Client: The target is the CdiI immunity protein domain-containing protein from Nocardioides.

Target sequence: MEAVKYLMGAYFHQDWDIDGGLVSDTVSAFLRERRELVMATVDQIGALLEVDLPEGGLDAQLEEWGCQYYAGETDDAYRAWLKDIRDQMRSFLSTSAAS

Starting minibinder: SEVAKRVLEKLEELYKIKNKSGINNRELIELVKSIWRIAALYIYFGSVEEEDVEELREDIKELKEVLKKIEEFKDIYDELIYELERFYEVLVNQ

Consultant: The structures and binding effects we discuss all come from computation, not measurement.

Client: The first variant changes the binder's W to S at position 36 and E to Q at position 49. What happens?

Consultant: W36, on helix 2, lies against target H13 and hydrogen-bonds to the backbone of target G9, while E49, in a loop, forms a salt bridge with target R34. The variant ranks lower. S36 makes no lasting contact, Q49 only grazes R34, and binder R37 leaves target A10. Either swap could be responsible, and neither is kept.

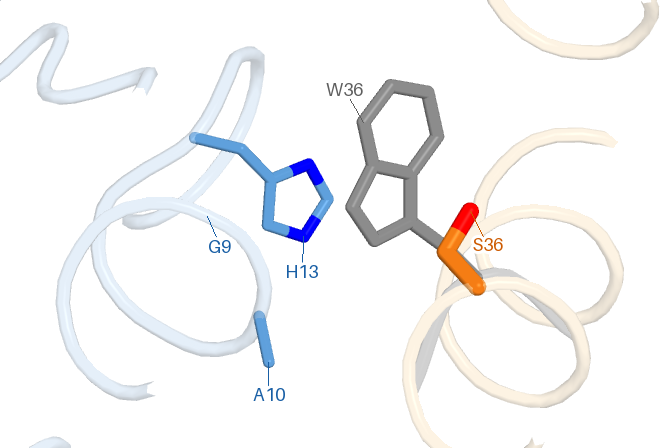
W to S at position 36, with the old side chain gray, the new one orange, and target G9, A10 and H13 blue. These views use one predicted model apiece and draw its polar contacts as dashes; the description keeps to bonds found in a majority of the models.

Client: What about Y to W at position 15?

Consultant: This helix 1 tyrosine rests on target Q14 and D15 and hydrogen-bonds to D15. Computed binding goes down. The variant has no reliable placement on the target, so a poor fit of the larger ring is only a guess.

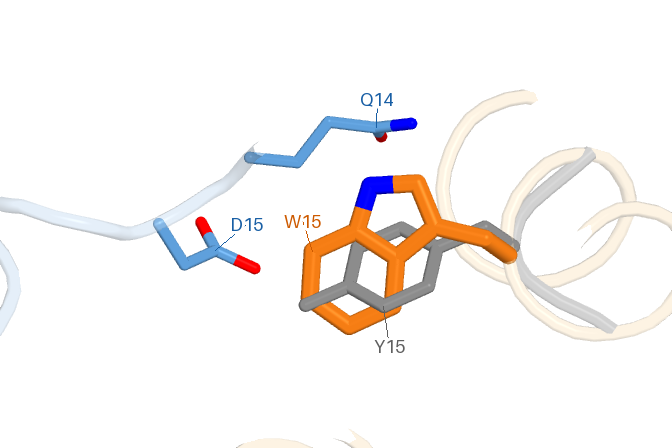
Y to W at position 15, overlaid on the earlier design's pose, with target Q14 and D15.

Client: And W to Q at position 36, alone?

Consultant: That replaces the ring touching target G9 and H13 while sparing binder E49. It ranks far lower. The modelled pose is too uncertain to read contacts from, but the drop suggests that position 36 matters in its own right.

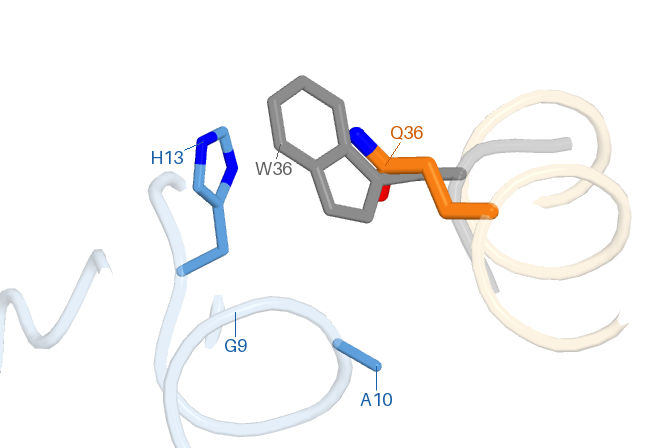
W to Q at position 36, beside target G9, A10 and H13.

Client: Next is L to K at position 41.

Consultant: L41, on helix 2, leans on target Y6. With lysine, the design is predicted to bind far better and becomes the current lead. K41 still touches Y6 and adds a salt bridge to target E33. Binder R37 gains packing and a hydrogen bond with Y6, though binder N19 and Y44 lose contacts. Lysine probably suits this spot because its carbon stem covers the ring while its charged tip reaches the acid.

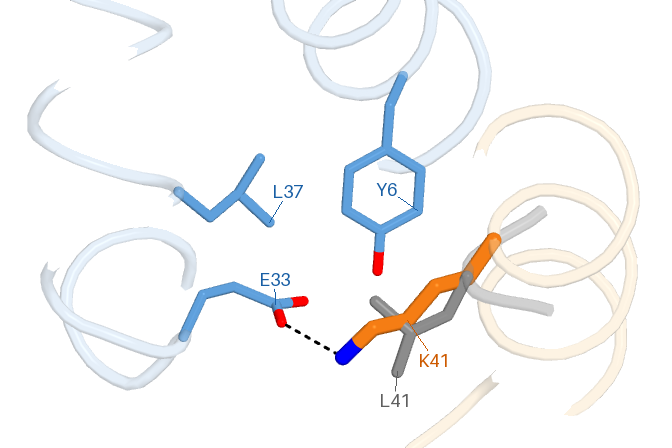
L to K at position 41, with target Y6, E33 and L37.

Client: What does E to D at position 12 do?

Consultant: E12, on helix 1, has no stable contact with the target. The ranking is about the same. D12 merely brushes target Q14, apparently too peripheral to matter, and the current lead keeps E12.

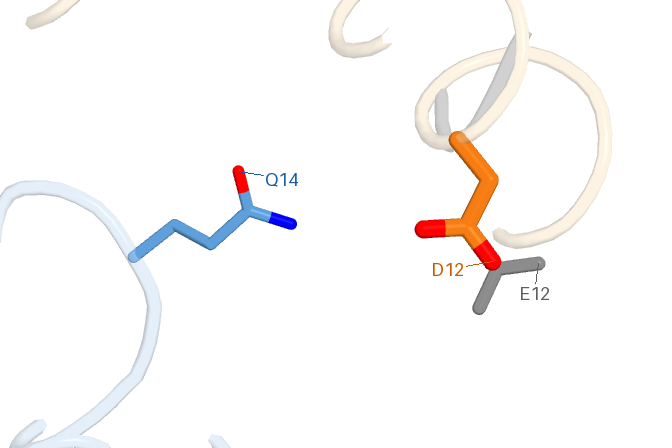
E to D at position 12, near target Q14.

Client: How about Y to L at position 15?

Consultant: The tyrosine offers packing against target Q14 and D15, plus its hydrogen bond to D15. Computed binding falls sharply. Leucine retains only the D15 packing, and binder I29 and K33 lose their hold on that residue, despite new contacts elsewhere with target A10 and D19. A polar group here may help seat the binder against this target loop.

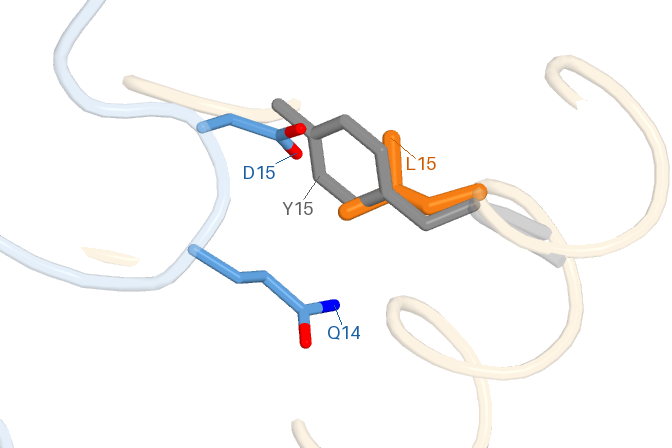
Y to L at position 15, with the old binder overlaid on the new pose beside target Q14 and D15.

Client: And I to R at position 29?

Consultant: I29, on helix 2, sits against target D15 and I18. This variant ranks higher and takes over as the current lead. Arginine preserves both contacts and adds a salt bridge to D15, a plausible source of the gain. Nearby, binder K33 picks up a hydrogen bond to the backbone of target W16, while binder R26 loses its bridge to target D19.

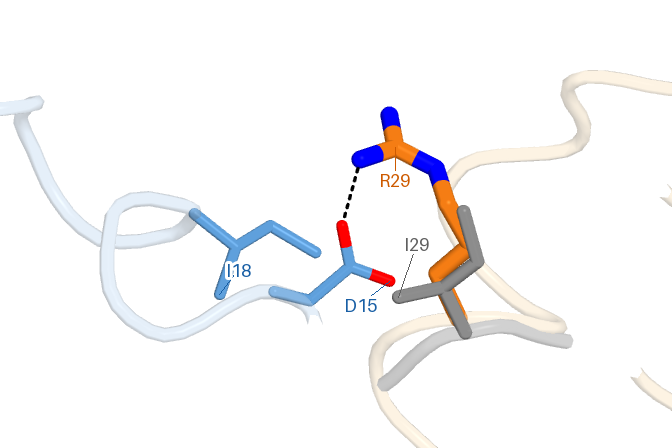
I to R at position 29, with target D15 and I18.

Client: Now a pair: K to R at position 33 and R to K at position 37.

Consultant: Both are on helix 2. Binder K33 hydrogen-bonds to the backbone of target D15 and W16. Binder R37 lies across target Y6, A10 and Y11, hydrogen-bonds to Y6 and pairs with target E33. The variant is predicted to bind worse. R33 shifts its backbone bonds to target Y11 and Q14 and bridges to D19, while K37 loses the E33 bridge and Y6 packing. Charge is unchanged, so side-chain shape probably matters, though neither swap can be singled out.

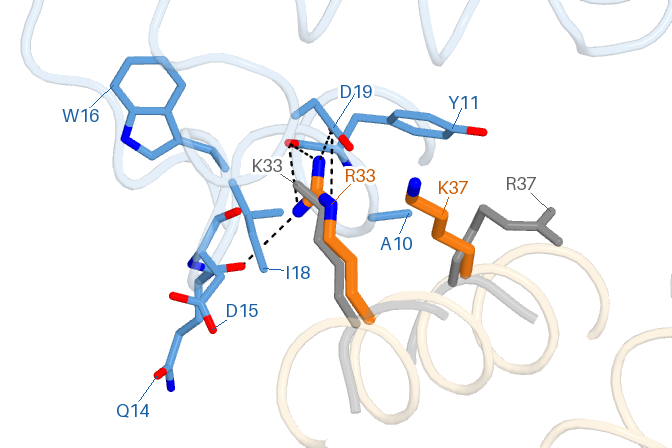
K to R at position 33 and R to K at position 37, with target residues including A10, Y11, D15 and D19.

Client: What about K to D at position 74?

Consultant: K74 is on helix 4 and makes no sustained target contact. Computed binding is essentially unchanged. Aspartate makes none either, which likely explains why the charge reversal is tolerated. It is not carried forward.

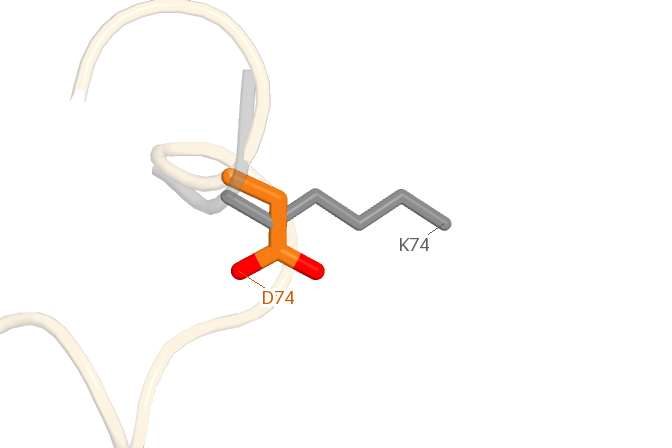
K to D at position 74, with no target residue close enough to draw.

Client: What happens with W to R at position 36?

Consultant: The tryptophan bonds to the backbone of target G9 and covers H13. The variant ranks about level, so the current lead stands. Arginine also covers H13 but hydrogen-bonds to target Q14 instead. Its flat, hydrogen-donating end may be a fair substitute for the ring.

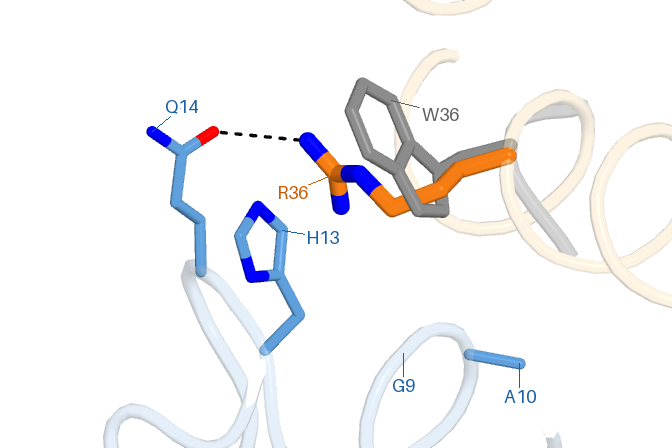
W to R at position 36, with target G9, A10, H13 and Q14.

Client: Suppose W to R at position 36 comes with A to L at position 40.

Consultant: W36 has those same G9 and H13 contacts, and A40, a turn along helix 2, scarcely reaches target Y6 and A10. Computed binding goes up, and both swaps enter the current lead. L40 nestles against target Y6, G9 and A10, while R36 touches H13 and bonds to the G9 backbone. Since R36 alone is neutral, the gain probably comes from leucine filling space that alanine leaves open, perhaps helped by the arginine.

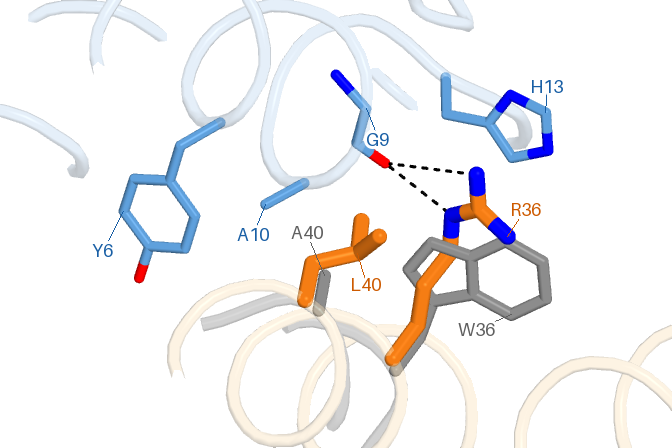
W to R at position 36 and A to L at position 40, with target Y6, G9, A10 and H13.

Client: Next are Y to D at position 15 and Y to D at position 44.

Consultant: Binder Y15 touches target Q14 and bonds to target D15, while Y44, on helix 2, lies over target E2, K5 and Y6. The ranking hardly moves, and both tyrosines stay. The binder's new D15 hydrogen-bonds to Q14, and D44 forms a salt bridge with K5. Polar contacts may compensate for lost packing, or one swap may mask the other.

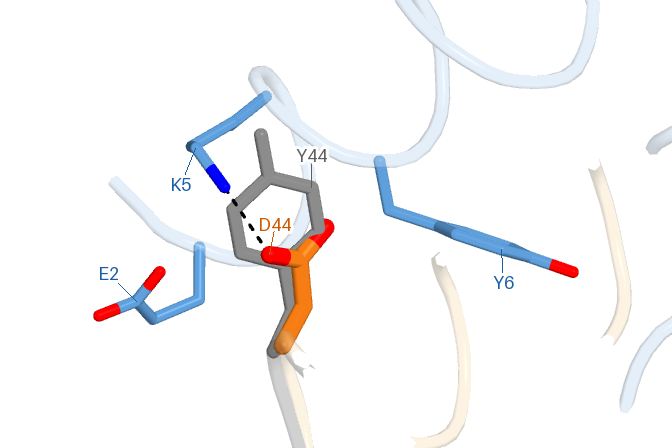
Y to D at position 44, with target E2, K5 and Y6.

Client: And K to H at position 33?

Consultant: Binder K33 donates a hydrogen bond to the backbone of target D15. Histidine ranks lower. It bonds to the backbone of target A10 instead. Being shorter and mostly uncharged, it may be a poorer match for the acidic loop.

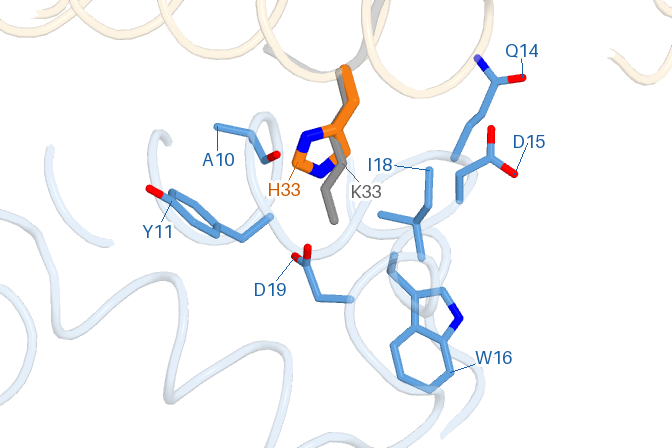
K to H at position 33, with target residues including A10, D15, W16 and D19.

Client: What about K to L at position 41 with Y to E at position 44?

Consultant: K41 touches target Y6 and pairs with target E33, and Y44 covers target E2, K5 and Y6. Predicted binding is worse. L41 keeps the Y6 contact without the salt bridge, while E44 rests against K5 and pairs with its charge. Given the earlier single swap at position 41, losing lysine is the likelier cause, although E44 may contribute.

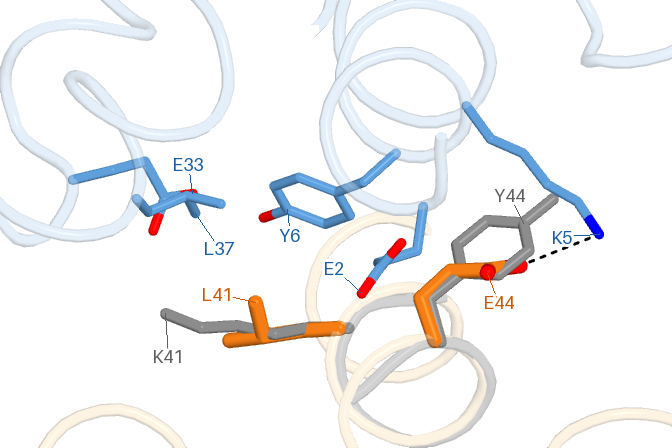
K to L at position 41 and Y to E at position 44, with target E2, K5, Y6, E33 and L37.

Client: What if we go back from R to I at position 29?

Consultant: R29 contacts target D15 and I18, with a salt bridge to D15. Computed binding stays about the same, and the current lead retains arginine. Isoleucine keeps the packing but lacks the bridge, and binder R26 loses its bond to the I18 backbone. The contacts don't explain why arginine helps earlier yet seems dispensable here.

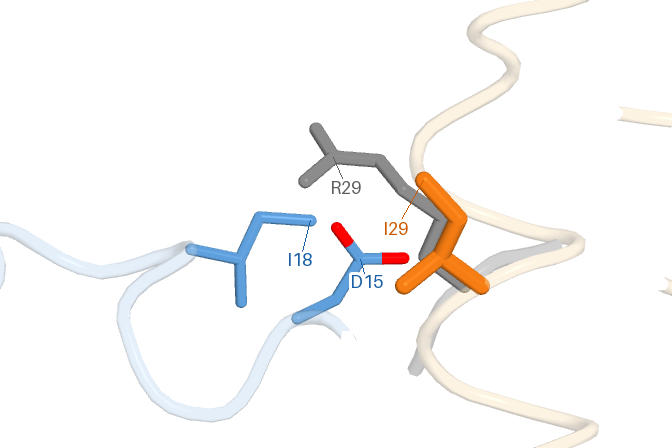
R to I at position 29, beside target D15 and I18.

Client: How do R to Q at position 36 and Y to E at position 44 fare?

Consultant: R36 engages target G9 and H13, and Y44 spans target E2, K5 and Y6. Together the swaps rank lower. Q36 only skims target Q14, while E44 again pairs with K5. Glutamine's earlier result points toward position 36, but this pair cannot separate the effects.

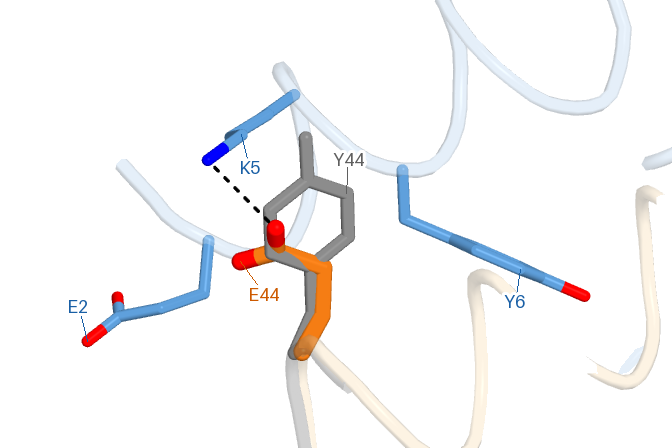
Y to E at position 44, with target E2, K5 and Y6.

Client: And R to L at position 36?

Consultant: Arginine supplies both packing on target H13 and a hydrogen bond to target G9. Computed binding drops. Leucine preserves only the packing, and new contacts from binder Y15 and N19 to target H13 and Q14 do not make up the difference. The position seems to need packing and a hydrogen bond together, as tryptophan and arginine provide.

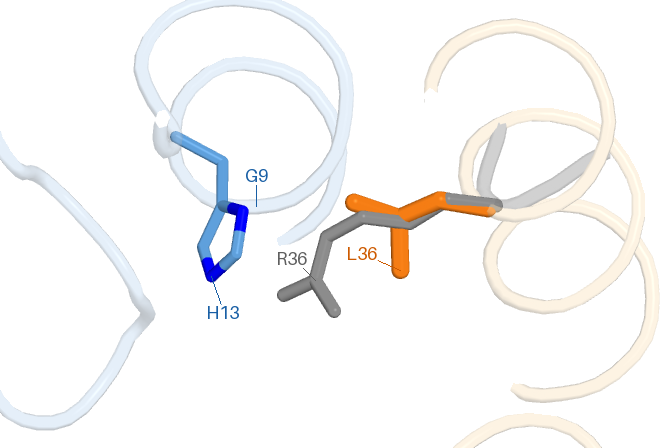
R to L at position 36, with target G9 and H13.

Client: What about R to Q at position 36 with L to W at position 40?

Consultant: R36 holds target G9 and H13, and L40 fits against target Y6, G9 and A10. This variant is predicted to bind far worse. W40 touches the same residues as leucine, but Q36 hardly reaches target H13 and Q14. Binder R26 also loses its packing on target I18, and binder K33 its bond to target D15. The bulky ring might displace the helix, though glutamine alone could account for the loss.

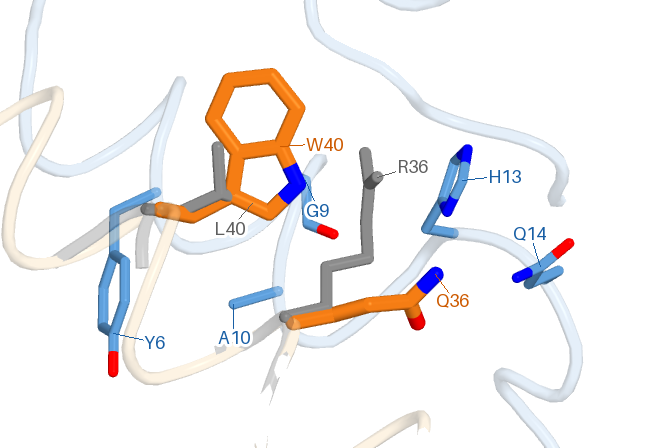
R to Q at position 36 and L to W at position 40, with target Y6, G9, A10, H13 and Q14.

Client: Which design comes out best overall?

Consultant: The current lead, carrying L to K at position 41, I to R at position 29, W to R at position 36 and A to L at position 40. It ranks far higher than the start, and its interface is confidently predicted.

Final sequence: SEVAKRVLEKLEELYKIKNKSGINNRELRELVKSIRRIALKYIYFGSVEEEDVEELREDIKELKEVLKKIEEFKDIYDELIYELERFYEVLVNQ

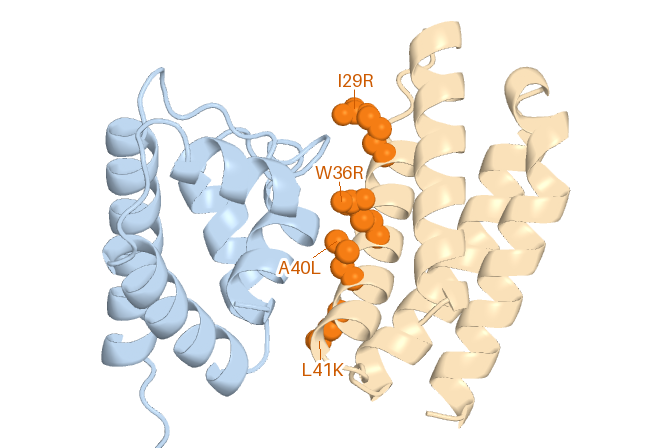
The whole final complex, with the target pale blue, the binder pale orange, and side chains that differ from the start as orange spheres.

Client: So what does this target want from a binder?

Consultant: The predictions favor long, positively charged side chains along helix 2 that pack as well as make polar contacts. K41 is the clearest case, joining binder R37 against target Y6 and E33. Position 36 does best with tryptophan or arginine, covering target H13 and donating a hydrogen bond nearby. Leucine at 40 appears to fill the patch at target Y6, G9 and A10.

At the target's acidic loop, they favor lysine at 33 and a hydrogen-bonding residue such as tyrosine at 15, while the benefit of arginine at 29 depends on context. Binder R26, Y44, F45 and E49 complete the modelled interface, though no variant isolates their roles.

They argue against glutamine or leucine at 36, leucine or tryptophan at 15, histidine at 33 and leucine at 41. Serine at 36, tryptophan at 40, glutamate at 44, glutamine at 49 and exchanging the residues at 33 and 37 are also suspect, but that evidence comes only from combined swaps.